Editing a minibinder against an HTH gntR-type domain-containing protein

An arginine on a helix is the landmark of this site on the target, an HTH gntR-type domain-containing protein. Its long side chain offers a greasy stem to lean against and a charged tip for hydrogen bonding. All structures and binding effects described here come from computation, not from measurement.

Target sequence: MGPLREQFPPVAISKRAAQVLRAEIAEGVHRPGDRLIEAAVGEELGISRNTVREAFAELEAERLIVRAPHRGVFVAQPGRDDVRDVYALRRVVEVGAVLTGPDTTAVARAREAVEEAVAARARGDMAALGSANNHFHRAVVAMAASSRLDATMEHVLAEMRLLFLSPTTREDFHLGFVDANGAICAALERDRRQEAADLLAAYLDRAERALLDMTG

Starting binder, 63 residues: GSEVMLALIQNAQKNYAKALKKAKGKKDRARVTKRYGSLLKAAYMPYPKDVPEDEREAARRGQ

Here is the predicted structure of the unmutated complex.
């Protein structure tokens, strides 16, 4: 196959490169404060440094990375104001999706994420537990059957992962939420949407308070 | 769309093979495999794990 730039516009390539990097952040591959190296990313994906720089510009606009002039590019470290702002967004989007969305495929994916979390808890794998939590809330938003909401949630999930990986957050933070996710999922499986929404709203309030208490 | 992501995946797979050839010893091969494994997993994240690859490729029709 020839060079990607001969097959596709540079902007199409940079958007997909940003998508890969965002997903890596959401999965905990990159931690808050990690350095990202343009040359290494370019080599791994087989794209020019200029295309990587454009992908980084997209992530910077989403507040997932920061540039330090003459020092490089670093994964962001969100703070208390970001916690409050992100949870405000999540209350509107996630609760709204539960109340309005009938997508039964998304409910099945939420169940799979709960099972993933139970298995991760059983083996003590906190990284896998954090990934399972993201997969659960992704499935919640998918219930609205909106590609625009799905795209928004991918940005949110990446930022949430950075919040959960903050040095001030306990490594086992998600352990206390596995059963709550299960309860939300069970209500959704019974088509008890208002019950699921109430459980989710309480869940989000508890999670936000816990994160804020840890940061001081 | 999807065809750009598949091309990036193919590049990453080719570059994984190249990096393995250059790797010196078991630890270095494990590091390379871990790095490219996570990269490729992330590239597949937009597709549900229950959707077969041929169905994900069919979603590219009309491009």
């Amino acid at each position: 196959m020839g060079p990607l730039r001969e097959q596709f516009p540079p902007v199409a390539i940079s958007k997909r490169a940003a998508q890969v990097l965002r997903a890596e952040i959401a999965e905990g591959v990159h931690r808050p404060g990690d350095r990202l190296i343009e040359a290494a990313v370019g080599e791994e994906l087989g794209i020019s440094r200029n295309t990587v720089r454009e992908a980084f510009a997209e992530l910077e606009a989403e507040r997932l990375i920061v540039r330090a002039p003459h020092r490089g590019v670093f994964v962001a470290q969100p703070g208390r104001d970001d916690v409050r702002d992100v949870y405000a967004l999540r209350r509107v989007v996630e609760v709204g999706a539960v109340l309005t969305g009938p997508d039964t495929t998304a409910v099945a994916r939420a169940r799979e994420a709960v099972e993933e979390a139970v298995a991760a808890r059983a083996r003590g794998d906190m990284a896998a537990l954090g990934s399972a939590n993201n997969h659960f809330h992704r499935a919640v938003v998918a219930m609205a059957a909106s590609s625009r909401l799905d795209a928004t949630m991918e940005h949110v999930l990446a930022e949430m992962r950075l919040l959960f990986l903050s040095p001030t957050t306990r490594e086992d933070f998600h352990l206390g939420f596995v059963d709550a996710n299960g309860a939300i999922c069970a209500a959704l499986e019974r088509d008890r949407r208002q019950e699921a929404a109430d459980l989710l709203a309480a869940y989000l309030d508890r999670a936000e308070r816990a994160l804020l208490d840890m940061t001081g | 769309g999807s065809e750009v992501m598949l091309a990036l995946i193919q590049n990453a797979q080719k570059n994984y093979a190249k990096a393995l050839k250059k790797a010196k010893g078991k630890k270095d091969r494990a590091r390379v495999t871990k790095r490219y494994g996570s990269l490729l997993k992330a590239a597949y994240m937009p597709y549900p794990k229950d959707v077969p690859e041929d169905e994900r490729e069919a979603a590219r029709r009309g491009q």

That arginine is the target's R16, and G1, V4, M5 and L8 gather around it at the start of the binder's first helix. The binder's second helix crosses the target's A23, V29 and L45, along with the acidic E24, E27 and E44. Each candidate is compared with the parent sequence, the best design so far.

1. The edit A42->L enlarges a binder alanine that rests against the target's A23 and E24. Computed binding drops sharply, and the binder can no longer be placed with confidence. The helices probably approach too closely here to admit a leucine.

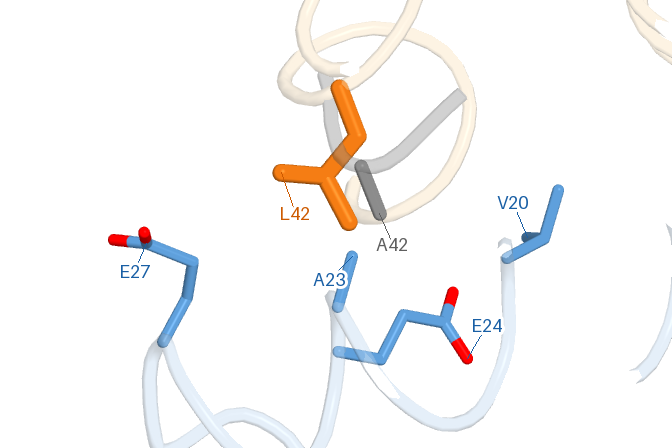
A42->L, with the old side chain in gray, the new one in orange and the target's V20, A23, E24 and E27 in blue. The close-ups each come from a single predicted structure, whose polar contacts are dashed; the text goes by what most predictions agree on, which may be fewer bonds.

2. This candidate combines M5->W, M45->E and V51->Q. Binder M5 lies on the target's R16, Q19 and V20, M45 meets target E27, and V51 has no lasting contact. The set is expected to hurt badly, and no reliable complex emerges. Tryptophan may crowd the arginine, or the new glutamate may repel E27.

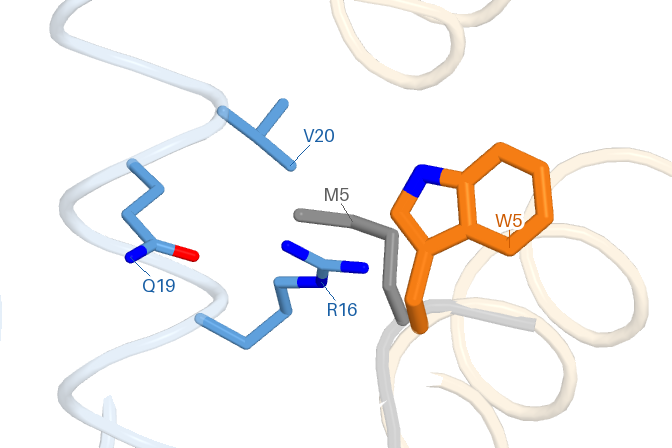
M5->W beside the target's R16, Q19 and V20.

3. With S38->V, a binder serine touching the target's V29 becomes hydrophobic. Computed binding goes far down, leaving the binder's position uncertain. Pairing two valines sounds attractive, but valine branches close to the backbone and may not fit where serine does.

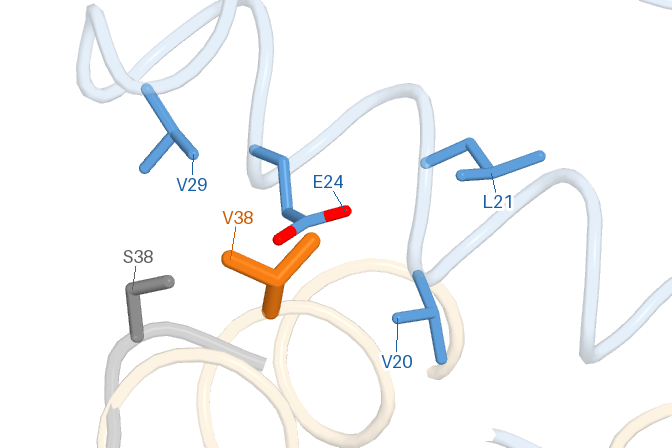
S38->V laid onto the parent's pose, near the target's V20, L21, E24 and V29.

4. Next come E3->Q, M5->H and N11->T. Binder E3 touches target F8, M5 covers target R16, Q19 and V20, and N11 touches target L4 while hydrogen bonding to the backbone of L45 and G46. Together the edits are expected to hurt greatly. There is no dependable structure to show why, though a rigid histidine ring may be a poor substitute for flexible methionine.

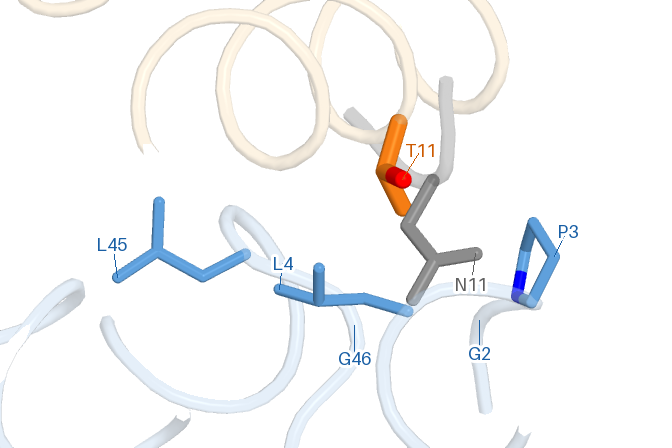
N11->T with the target's P3, L4, L45 and G46.

5. The edits T33->I, P48->R and D50->L lie outside the main interface, where only P48 grazes the target, at R109. Computed binding goes down, and the docking becomes uncertain. The old contacts do not explain the loss.

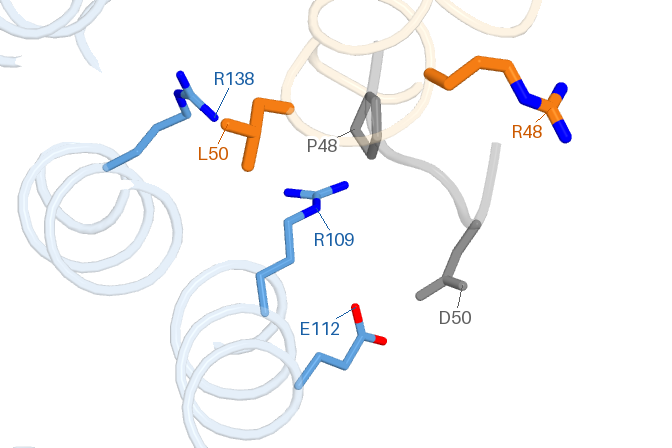
D50->L and P48->R laid onto the parent's pose, with the target's R109, E112 and R138.

6. Here G1->E and N11->L accompany P48->S. The backbone of binder G1 hydrogen bonds to target R16, N11 bonds to the target backbone at L45 and G46, and P48 skims target R109. The result is a steep fall in computed binding, with no trustworthy pose. Leucine cannot make asparagine's side-chain bonds, but losing glycine's flexibility beside R16 could also be responsible.

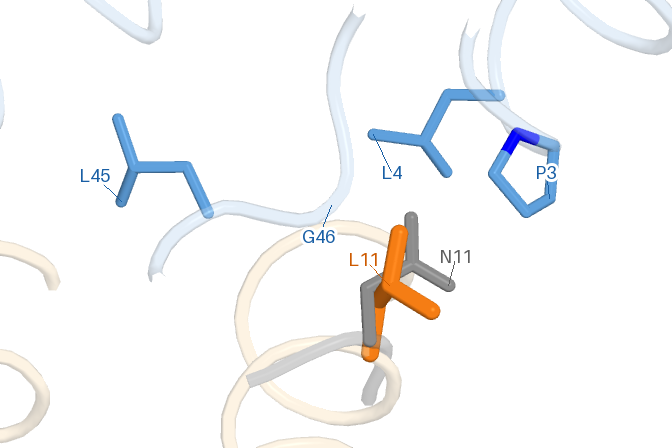
N11->L beside the target's P3, L4, L45 and G46.

7. Three aromatic rings arrive with E3->Y, A7->W and P48->Y. Binder E3 and A7 both lean on the target's F8, while P48 brushes its R109. This is expected to hurt severely, and the model settles on no clear arrangement. Rings can stack against phenylalanine, but these may need more room than its surroundings offer.

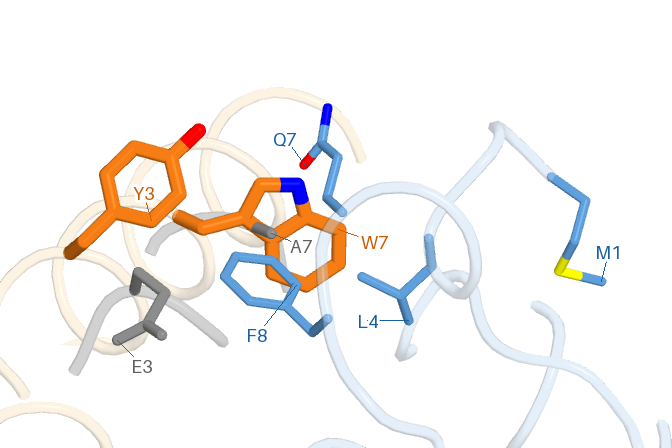
A7->W and E3->Y with the target's M1, L4, Q7 and F8.

8. The edits M45->Q, K49->M and A59->R alter the binder's second helix. M45 touches target E27, and the other two lack steady partners. Computed binding goes up greatly, and this candidate becomes the parent sequence. R59 forms salt bridges with the target's D103 and D150, touches its A145 and hydrogen bonds to its A142 backbone. M49 meets target S147, while Q45 makes only glancing contacts. Binder A7, L39 and Y47 also gain contacts with target L4, V20 and Q19, respectively. Reaching a second acidic patch plausibly helps, although no single edit can take the credit.

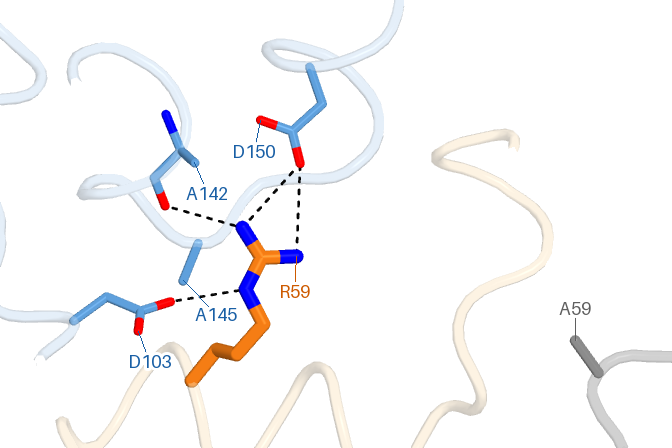
A59->R, with the old binder laid onto the new pose, among the target's D103, A142, A145 and D150.

9. The single edit P46->V replaces a binder proline that has no steady contact with the target. It is expected to help, and it is carried forward. V46 lies against the target's Q19 and A23. Nearby, binder A43 reaches target V20, Q45 hydrogen bonds to target H135, and L39 shifts from target E44 to E24, while binder Y47 and P48 lose contacts. Valine probably supplies useful hydrophobic surface, and it may steady the helix by restoring the backbone hydrogen bond that proline cannot donate.

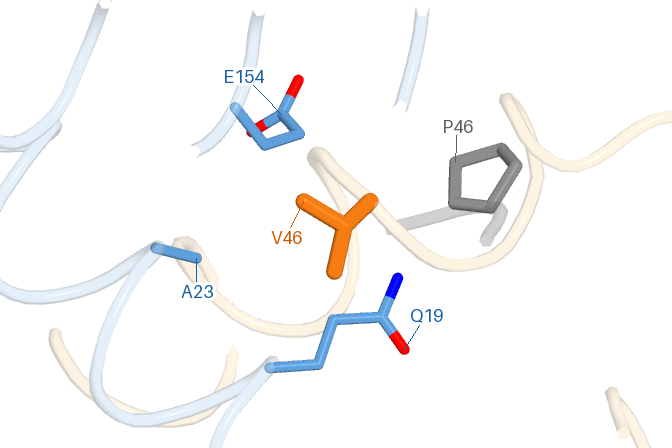
P46->V with the target's Q19, A23 and E154.

10. In P48->R, D50->L and P52->A, none of the old residues touches the target consistently. Computed binding rises, so all three edits join the parent sequence. L50 now lies on target R16, while R48 and A52 stay free. Binder M49 and E53 gain the target's E154 and S147, L39 returns from target E24 to E44, and M5 leaves target Q19. Leucine may suit the arginine's stem, and removing prolines may firm up the helix. Two of these edits were part of the loss in candidate 5, so the surrounding sequence appears to matter.

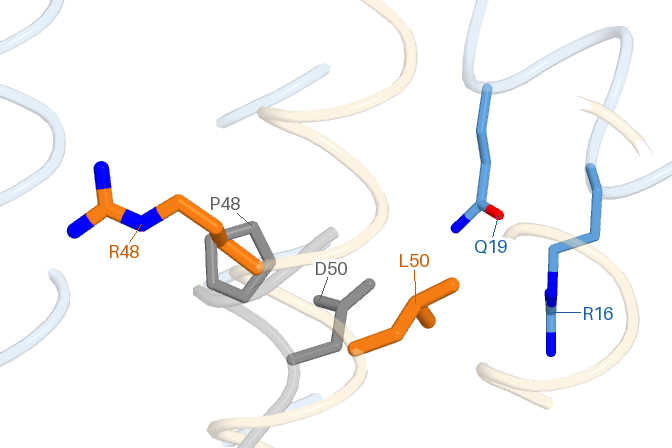
D50->L and P48->R with the target's R16 and Q19.

11. This candidate carries E3->P, V46->I and R56->M. Binder E3 touches target F8, V46 touches target Q19, and R56 forms a salt bridge with target D150. Computed binding plunges, and no convincing complex is found. Methionine cannot keep the charge pair, which is one likely cost, but proline could also disturb the first helix and isoleucine could crowd its neighbors.

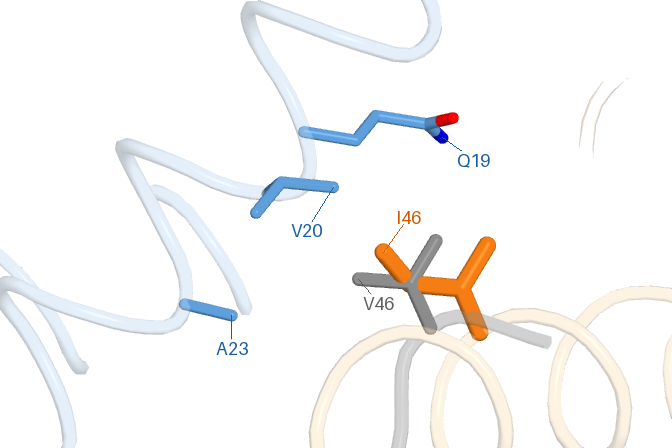
V46->I laid onto the parent's pose, beside the target's Q19, V20 and A23.

12. The edits G1->Q, N15->D and R35->I all fall at polar contacts. Binder G1 bonds to target R16, N15 to the target backbone at E43 and E44, and R35 pairs with the target's E24 and E44. They are expected to hurt a great deal, and the pose becomes unreliable. Removing a positive charge while adding a negative one probably suits this acidic surface poorly.

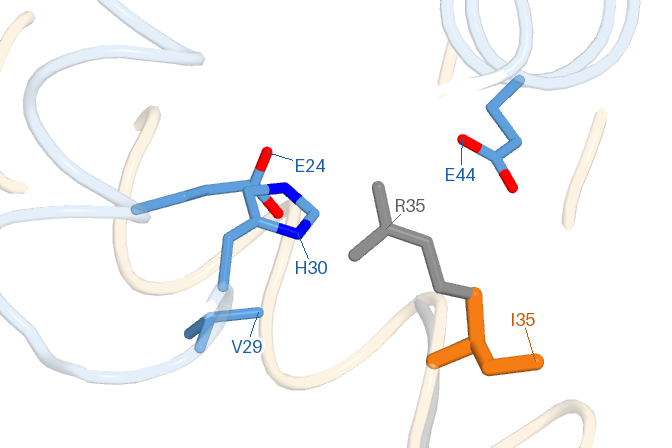
R35->I laid onto the parent's pose, with the target's E24, V29, H30 and E44.

13. Now L8->Y and N15->R come with S38->V. Binder L8 sits against the target's L4 and R16, N15 bonds to its E43 and E44 backbone, and S38 touches its V29. Computed binding goes down sharply. Y8 trades target R16 for L45, R15 bonds to the target backbone at E44 and L45, and V38 still meets V29. Meanwhile binder N11 loses its hydrogen bonds and V4 loses target I13. The larger side chains may displace the first helix, though S38->V was already costly alone.

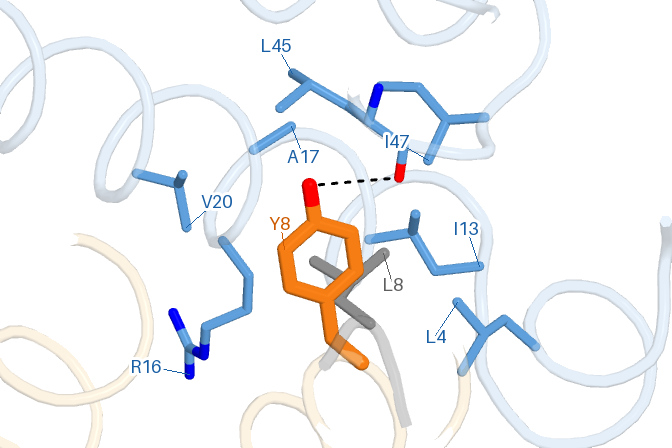
L8->Y among the target's L4, I13, R16, V20, L45 and I47.

14. On its own, N11->T shortens the binder residue that hydrogen bonds to the target backbone at L45 and G46. Computed binding stays about level, and the parent sequence is kept. T11 only grazes those residues and target L4, so the asparagine's bonds seem dispensable here. That points toward the other edits in candidate 4, although the parent then was different.

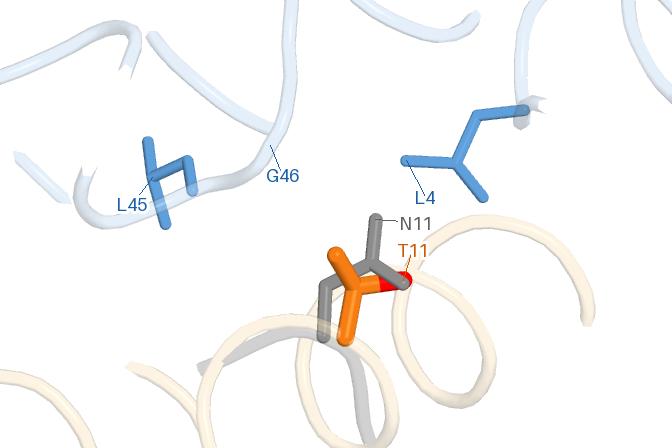
N11->T next to the target's L4, L45 and G46.

15. The edit M5->Q comes with two reversions, Q45->M and M49->K. Binder M5 touches target R16 and V20, Q45 hydrogen bonds to target E27 and H135, and M49 rests on target E154. Little changes in computed binding, and the edits are not kept. Q5 makes only faint contact, M45 leans on E27, K49 forms a salt bridge with E154, and binder E53 leaves target S147. Gains and losses may cancel, or these positions may simply accept several flexible side chains.

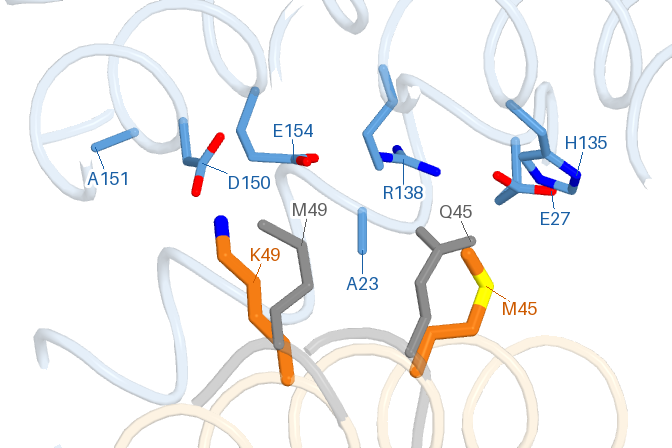
Q45->M and M49->K with the target's E27, H135, R138, D150 and E154.

16. Next are N11->Q, R35->L and Q45->I. Binder N11 bonds to the target's L45 and G46 backbone, R35 pairs with its E24 and E44, and Q45 bonds to its E27 and H135. The combination is expected to hurt substantially. Q11 finds no stable partner, L35 and I45 touch E44 and E27 without polar bonds, and binder A43 loses target V20. Since positions 11 and 45 have tolerated other edits, the missing salt bridges are the leading suspect.

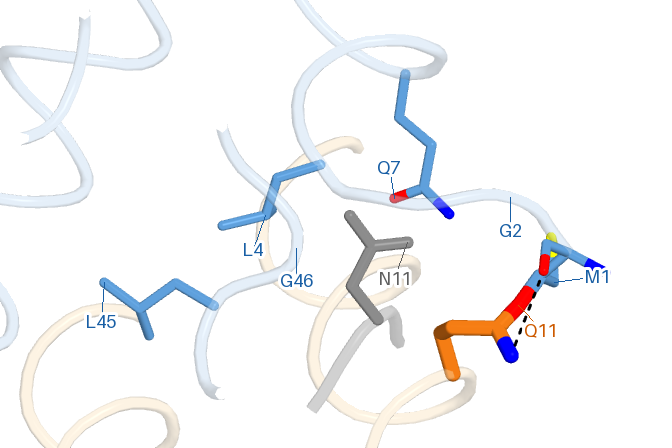
N11->Q near the target's M1, L4, Q7, L45 and G46.

17. With G1->W, L39->F and A42->Y, three contact residues become aromatic. Binder G1 bonds to target R16, L39 lies on target E44 and L45, and A42 faces target A23 and E24. Computed binding falls a long way, with no credible placement of the binder. Crowding at position 42 would agree with candidate 1, but either of the other rings may contribute.

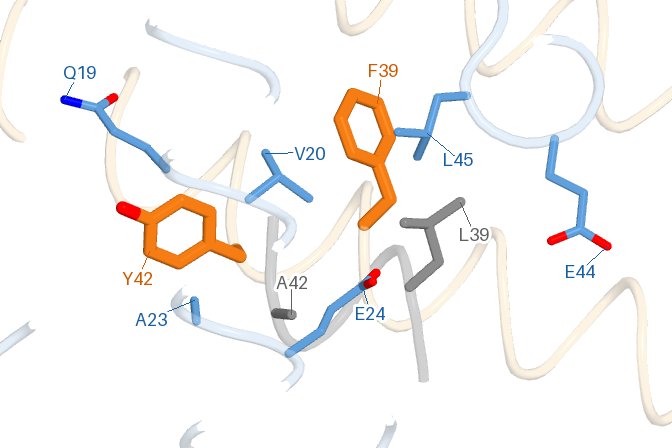
L39->F and A42->Y with the target's V20, A23, E24, E44 and L45.

18. The edit E3->A trims a binder glutamate that leans on the target's F8. Computed binding is essentially unchanged, so the parent sequence stands. A3 still touches F8, suggesting that this contact needs neither the charge nor the length of glutamate.

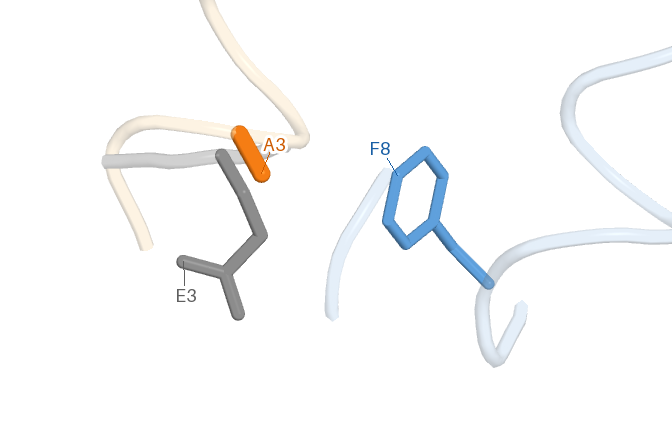
E3->A beside the target's F8.

The best design overall is candidate 10, which is predicted to bind far better than the start. It carries M45->Q, P46->V, P48->R, K49->M, D50->L, P52->A and A59->R.

Final binder: GSEVMLALIQNAQKNYAKALKKAKGKKDRARVTKRYGSLLKAAYQVYRMLVAEDEREARRRGQ

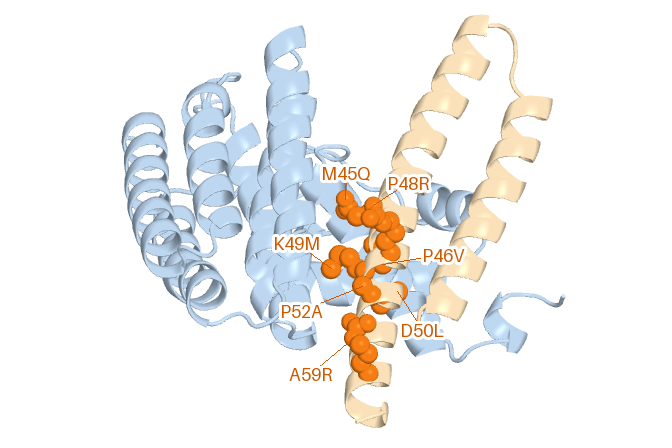
The final complex, with the target in pale blue, the binder in pale orange and the side chains that differ from the start as orange spheres.

The predictions favor a binder that surrounds the target's R16 with nonaromatic hydrophobic side chains, here V4, M5, L8 and L50, supported by a backbone hydrogen bond from G1. They also favor positive charge opposite the acidic patches, with binder R35 against target E24 and E44, and binder R56 against target D150. Binder R59 makes salt bridges when introduced but is not among the final contacts. Binder N15, Y36 and L39 complete the interface around target E44.

Along the binder's second helix, the predictions favor small residues at 38 and 42, valine over proline at 46 and, less certainly, no proline at 48 or 52. There is some latitude at binder positions 3, 11, 45 and 49. The clearest things to avoid are extra bulk at 38 and 42. On the weaker evidence of combined edits, the predictions also discourage new aromatic rings at the interface and the loss of either salt-bridging arginine.